Engineer: The target is large ribosomal subunit protein mL53 from Hyloidea, possibly just one domain of it: MAAAKGMNVVLKSVRSISVRLCPLRPNVQSTREFLEVINIKKIRTTNTNCKIDVDVRHDNSEPVVDILFGDGERLVIKSENVTCKEMLAKLSAVCSTKDQQAKEKK

The starting binder is a nanobody, numbered sequentially along its chain: QVQLVESGGGLVQAGGSLRLSCVVSGSTISSNTMGWYRQAPGKQRELVAAIFSANIPGYVDSVKGRFTISKDNAKKTVYLQMNSLKPEDTADYFCNLIQYGRNARNVWGQGTQVTVSS

Predicted starting complex, target first:
């Protein structure tokens, strides 16, 4: 799908991203799209140390995107009713804030 | 019309390896979610592994480190490399294609039997 939207994401401050989903459950499309976008080469190369893990389930559990930042803060999105664009916007906003804070400490 | 044909099943000793293949016709696989499921006698079908676009795999805990899912988009083929096989891996293995969204579809193959003897 259109990889250009939300492409300002820089993963410098992100330690790991864990995505949980049941492939056969309805309403997982936005979570799957999010996983696709964050794995685009342009975004992945912004932090080669960022661990991306996928927890596939068959228990009909709701999809979850769990982001752990280098400073220990966590962003957890219950993504069933959240669009990929909304998830990327939130991630980008948090990353921008943390990147700014890191520059100020130097 | 989308069809999925599995192959590569058979009889193998515990600790051995098998490689399953699933050839897809009538569709591309690059943007779809592909998966392997299995069904042992008397049990419900269960997920083994899935592979998402951009070659992103996911595994259930019981097969992590032993099984590898991969795909070749040009050949429209999905693979499951199964190493360190155990008797509890004995099952019919089914390939799955999921297309999400407005034109959603969920397509299954016929299955290929894997039997792991002790």

Analyst: All structures and outcomes here are model predictions, so experiments could show something different.

Engineer: In the first trial, does the binder with Ser31Leu/Tyr100Ala/Asn106Phe hold the target more tightly or more loosely than the starting design?

Analyst: Far more loosely, by prediction. The binder's Tyr100, in CDR3, hydrogen-bonds to the backbone of target Pro23 and rests against Val28, Gln29 and Arg32, while its Ser31 and Asn106 only graze the target. The variant has no dependable placement. Losing the tyrosine's ring and hydroxyl is a plausible cause, though the other replacements may contribute.

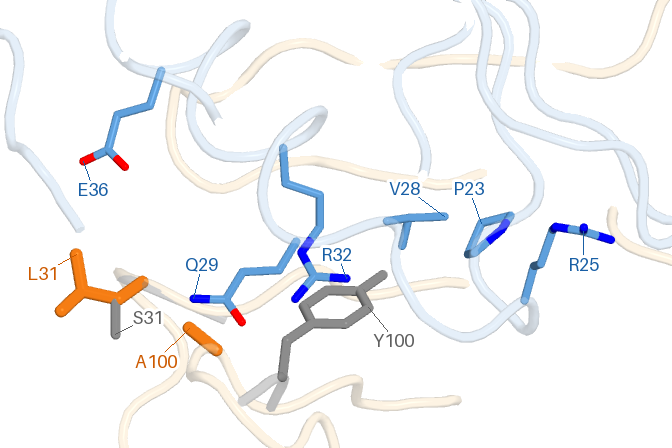
Tyr100Ala and Ser31Leu near target Pro23, Gln29 and Arg32, with old side chains gray, new ones orange and target residues blue. The close-ups each come from a single predicted structure, whose polar contacts are dashed; a bond that most other predictions lack is treated as absent in the text.

Engineer: Is Ser31Asp/Ala50Phe/Asn96Val a gain, a loss or neutral?

Analyst: A predicted loss, so the starting design stays. In CDR2, Phe50 leans on target Pro23, which alanine only brushed. But the binder's Asp31 and Val96 give up faint contacts with target Arg32 and Leu24. These small shifts don't clearly explain the result.

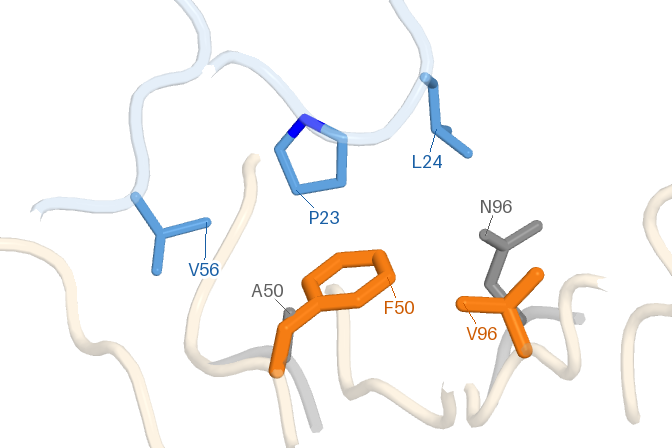
Ala50Phe and Asn96Val beside target Pro23, Leu24 and Val56.

Engineer: Is Tyr59Lys/Ile98Leu an improvement or a regression?

Analyst: A large regression in the prediction, with no reliable binding arrangement. The binder's Tyr59 skims the target strand at Val54 and Val56, and its Ile98 sits against the target loop at Pro23 and Leu24. Lysine brings charge near nonpolar residues, and leucine branches differently from isoleucine; either might spoil the fit.

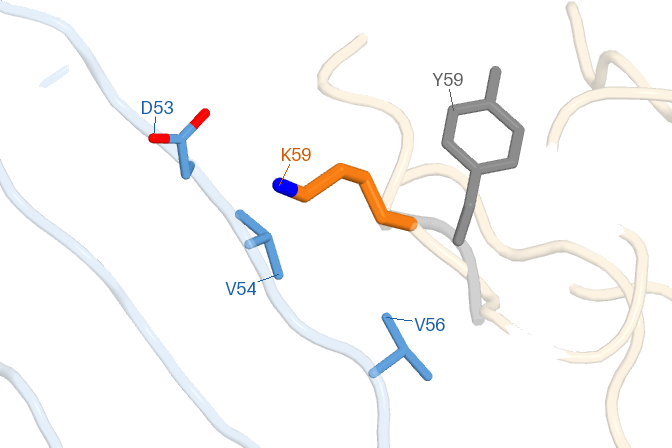
Tyr59Lys near target Asp53, Val54 and Val56.

Engineer: What affinity change is expected for Gly58Asn/Gly101Ala?

Analyst: A large expected decrease, and the complex is too uncertain to read. The binder's Gly58 lies lightly against target Val54 and Val56, and its Gly101 against target Gln29. Glycine permits close approach and unusual backbone angles, so an added side chain could interfere at either site.

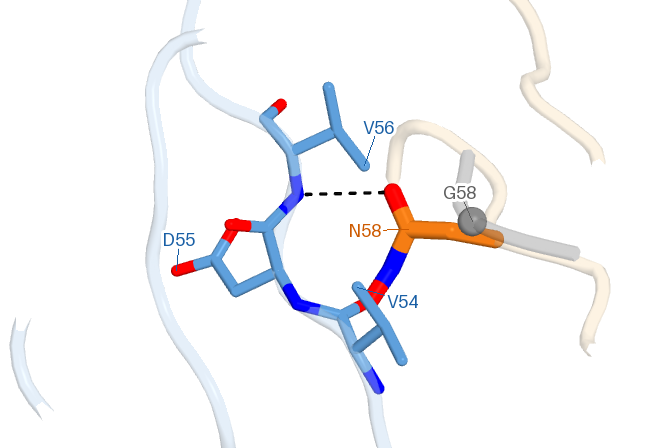
Gly58Asn beside target Val54, Asp55 and Val56.

Engineer: Would Ser53Tyr/Ile56Phe/Tyr100Asp be an upgrade?

Analyst: No, a predicted downgrade. On the binder, Tyr53 trades serine's hydrogen bond to target Glu36 for contact with that residue and Met1. Phe56 keeps isoleucine's target partners, Leu35 and Asn39, and adds Ile52 and Val54. Asp100 forms a salt bridge with target Arg32, but loses the bond to Pro23 and sits near the similarly charged Glu36. Those costs may outweigh the new contacts.

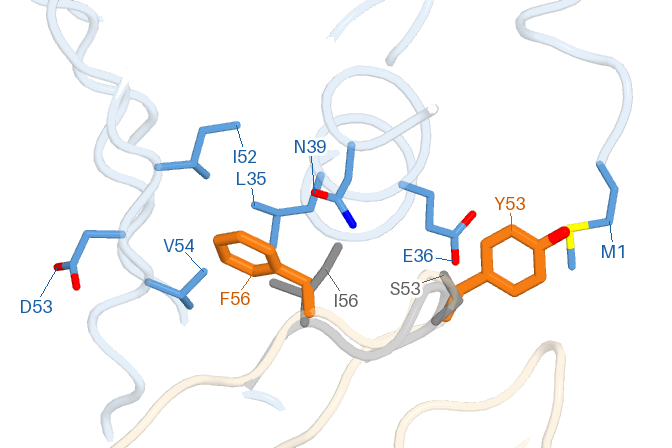
Ile56Phe and Ser53Tyr among target Met1, Leu35, Glu36, Asn39, Ile52 and Val54.

Engineer: Does Tyr59Met/Asn96Thr/Gly101Ser bind more tightly or more loosely than the best design so far?

Analyst: More loosely, as modelled. The binder's Met59 brushes only target Val56, where tyrosine also reached Val54, and its Thr96 and Ser101 lose slight contacts with target Leu24 and Gln29. In the framework, Val60 now meets target Val56, but Asp61 approaches target Asp55. Thinner contact and repulsion between the acids could both matter.

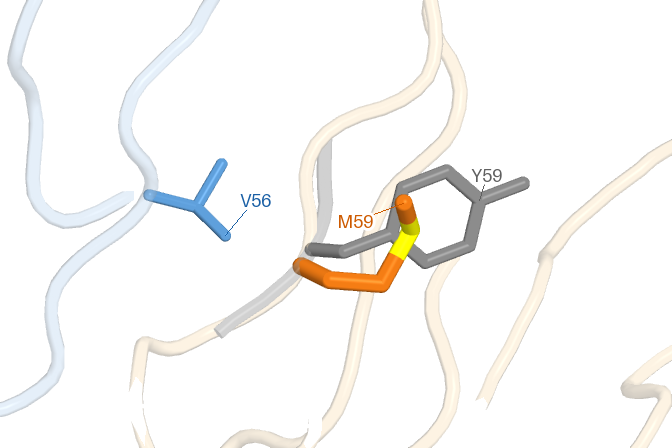
Tyr59Met next to target Val56.

Engineer: How would you label Ala50Phe/Tyr100Leu/Asn106Arg: gain, loss or neutral?

Analyst: A large computed loss, without a trustworthy pose. Leucine at binder position 100 stays hydrophobic but cannot hydrogen-bond to target Pro23. Phe50 adds bulk near that same proline, and Arg106 puts charge where asparagine grazed target Leu24. Their effects can't be separated.

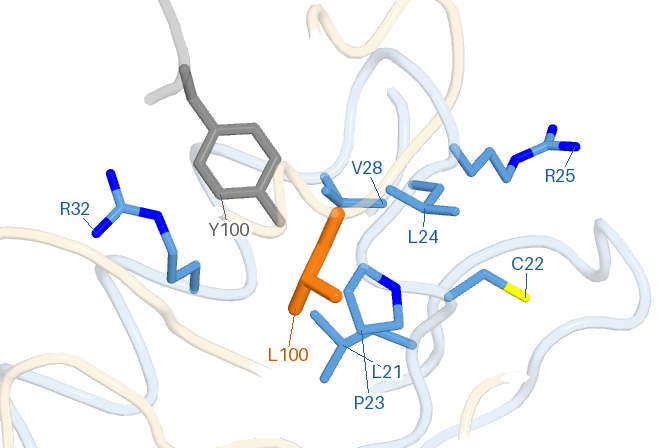
Tyr100Leu near target Pro23, Val28 and Arg32, with the variant laid onto the earlier design's pose.

Engineer: Is Ser53Tyr/Tyr100Trp an improvement or a regression?

Analyst: A large predicted regression, and the binder finds no convincing position. Both replacements enlarge a hydrogen-bonding residue: its Ser53 bonds to target Glu36, and its Tyr100 to target Pro23. Tryptophan can also donate a hydrogen bond, but with different geometry, so aromatic character alone may not suffice.

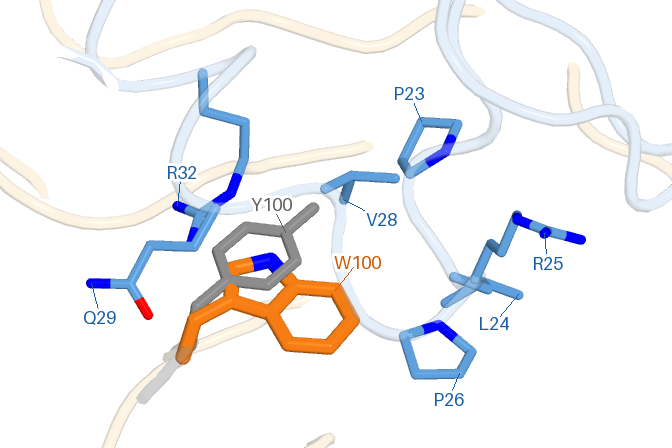
Tyr100Trp near target Pro23, Val28, Gln29 and Arg32.

Engineer: How should affinity change with Ile56Glu/Tyr59Asn/Tyr100Phe?

Analyst: A steep decrease is expected, with the arrangement left unresolved. Glutamate puts a charge where the binder's Ile56 meets target Leu35 and Asn39. Binder position 59 loses its ring beside the target strand, and position 100 loses the hydroxyl suited to bonding with target Pro23. Any of these could hurt.

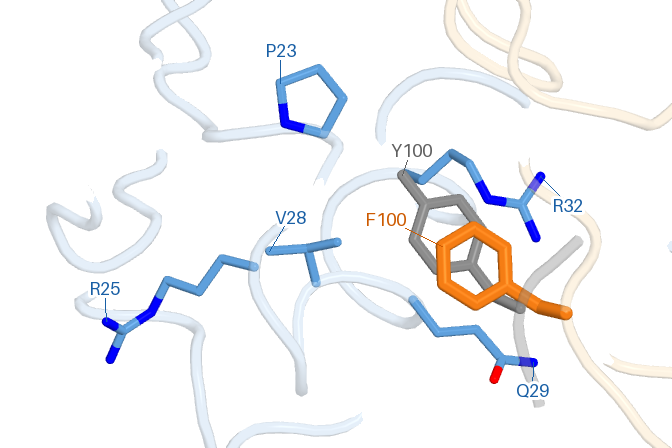
Tyr100Phe near target Pro23, Gln29 and Arg32, with the variant laid onto the earlier design's pose.

Engineer: Suppose someone swaps in Ser53Ala/Ala54Gly. Is that an upgrade?

Analyst: Yes, a predicted upgrade, and it becomes the best design so far. The binder's Ala53 gives up the hydrogen bond to target Glu36 and only skims it and Arg32. Its Gly54 brushes Glu36, where alanine had no lasting contact, and its Phe52 gains target Pro23. Smaller residues may let CDR2 settle better against the target helix, though neither replacement can take the credit alone.

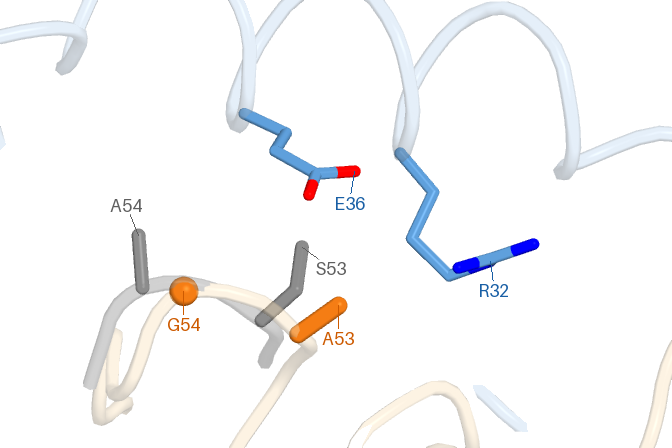
Ser53Ala and Ala54Gly facing target Arg32 and Glu36.

Engineer: With those two carried forward, does Ile56Val/Ala104Ile/Asn106Gln bind more tightly or more loosely?

Analyst: More tightly, by prediction, so all three join the best design so far. The binder's Val56 keeps contact with target Leu35 and Asn39. In CDR3, Ile104 and Gln106 both press against target Leu24, which alanine missed and asparagine only grazed. Their greater reach plausibly covers that hydrophobic side chain better.

Elsewhere, the binder's Tyr59 gains a backbone hydrogen bond with target Val56, its Leu47 reaches target Pro23, and its Lys64 meets target Asp55. In exchange, its Tyr37 leaves target Leu24 and His58, and its Tyr100 leaves target Val28.

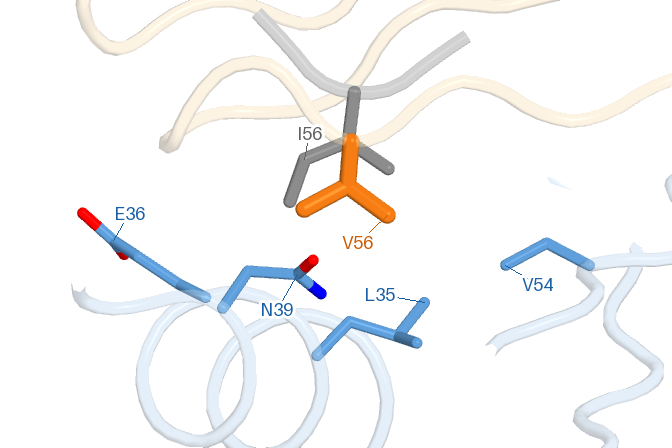
Ile56Val beside target Leu35, Glu36, Asn39 and Val54.

Engineer: Is Ala50Phe/Pro57Tyr a gain, a loss or neutral on that design?

Analyst: A large predicted loss. The binder shifts to a different pose, with its Phe50 against target Leu75 and Lys90, whereas alanine lay close to target Pro23 and Val56. Its Tyr57 has no stable partner, where proline brushed target Val54. Added bulk or the loss of proline's rigidity may disfavor the earlier arrangement.

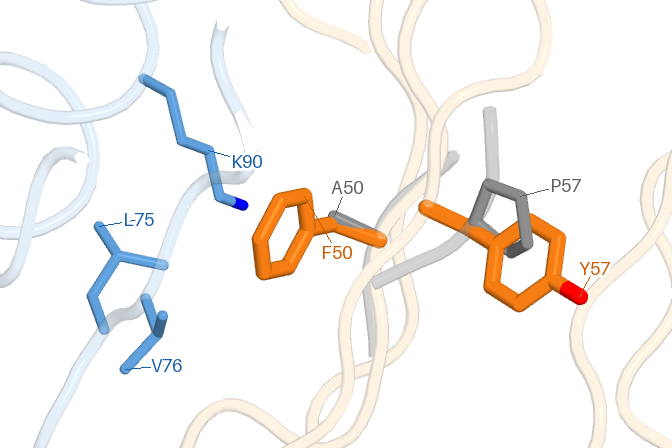
Ala50Phe and Pro57Tyr with target Leu75, Val76 and Lys90, the old binder laid onto the new pose.

Engineer: Does Val56Asn/Pro57Ser/Gln106Phe improve on the best design so far, or regress?

Analyst: It regresses sharply in the prediction, and no pose is credible. The binder's Asn56 puts a polar group against target Leu35, its Ser57 loosens a backbone that proline restrained, and its Phe106 replaces a flexible contact with target Leu24 with a stiff ring. Which matters most is unclear.

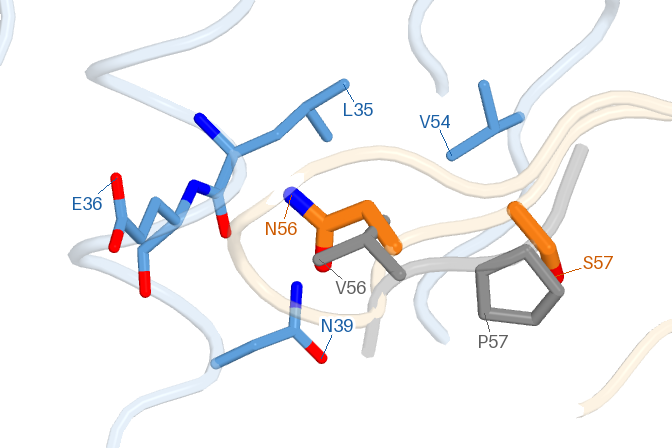
Val56Asn and Pro57Ser near target Leu35, Asn39 and Val54, with the variant laid onto the earlier design's pose.

Engineer: What is the expected affinity change for Phe52Trp/Gly58Lys?

Analyst: A large expected decrease, with the binder's placement uncertain. Its Phe52 nestles among target Leu21, Pro23, Arg32 and Val56, a mostly nonpolar site that tryptophan may overfill. Lysine at binder position 58 could also crowd target Val54 and Val56, as asparagine may do there.

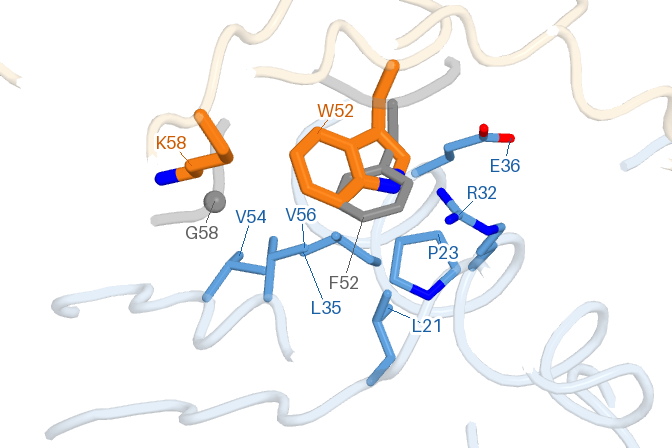
Phe52Trp and Gly58Lys among target Leu21, Pro23, Arg32, Val54 and Val56.

Engineer: Would swapping in Gly58Met/Tyr59His/Tyr100Phe be an upgrade?

Analyst: No, a large modelled downgrade, lacking a dependable structure. In the best design so far, the binder's Tyr59 makes backbone hydrogen bonds with target Val54 and Val56. Histidine could make those too, but a new side chain at neighboring position 58 may obstruct the pairing. The binder's Phe100 also cannot keep tyrosine's bond to target Pro23.

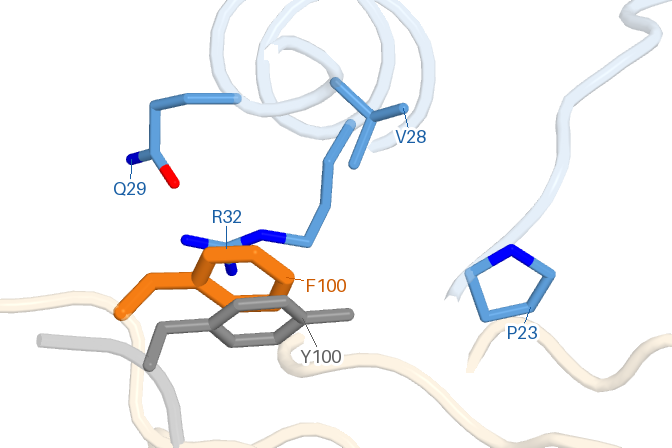
Tyr100Phe beside target Pro23, Val28, Gln29 and Arg32.

Engineer: Does Ala53Ser/Ile104Ala/Gln106Asn bind more tightly or more loosely?

Analyst: Far more loosely, by prediction. These replacements restore starting residues. The binder's Ser53 regains its hydrogen bond to target Glu36 and its Tyr37 returns to target Leu24, but Ala104 loses that leucine and Asn106 hardly reaches it. The binder's Lys64 also leaves target Asp55. This suggests that covering Leu24 from CDR3 is worth more than the serine's bond.

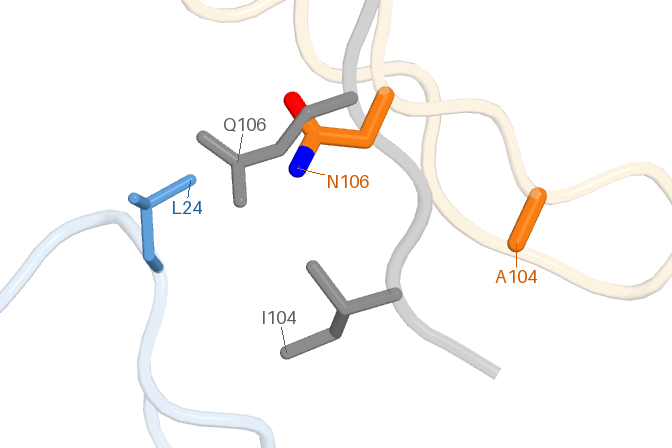
Ile104Ala and Gln106Asn around target Leu24, with the old binder laid onto the new pose.

Engineer: Which design is best overall?

Analyst: The one carrying Ser53Ala/Ala54Gly/Ile56Val/Ala104Ile/Asn106Gln: QVQLVESGGGLVQAGGSLRLSCVVSGSTISSNTMGWYRQAPGKQRELVAAIFAGNVPGYVDSVKGRFTISKDNAKKTVYLQMNSLKPEDTADYFCNLIQYGRNIRQVWGQGTQVTVSS

It is predicted to bind far better than the starting design, with moderate confidence in its interface.

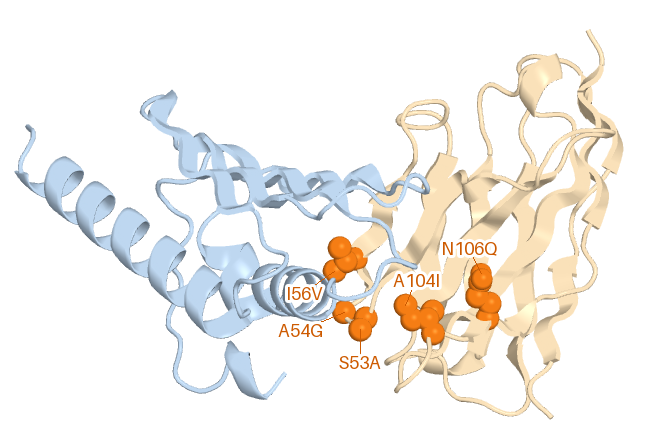
The whole final complex, with the target pale blue, the binder pale orange and side chains that differ from the start as orange spheres.

Engineer: What does this target want from a binder?

Analyst: The predictions favor nonpolar cover for the target loop at Pro23 and Leu24, with binder Ile98, Ile104 and the long arm of Gln106 around the leucine. They favor tyrosine at binder position 100, bonded to Pro23's backbone and resting on target Arg32, and Phe52 seated among target Leu21, Pro23, Arg32 and Val56.

Against the target helix, they favor small residues at binder positions 53 and 54, and a compact hydrophobic one at 56. Along the target strand, they favor binder Gly58 and Tyr59, the latter pairing backbone to backbone. In the framework, Leu47 and Val60 cover target Val56, and Lys64 forms a salt bridge with target Asp53, although Asp61 remains near the like charge of target Asp55.

They disfavor replacing binder Tyr100, adding bulk at 50, 52, 53 or 58, losing Pro57, and placing polar groups at 56 or a ring or charge at 106. Since every trial combines replacements, these preferences are inferences rather than isolated effects.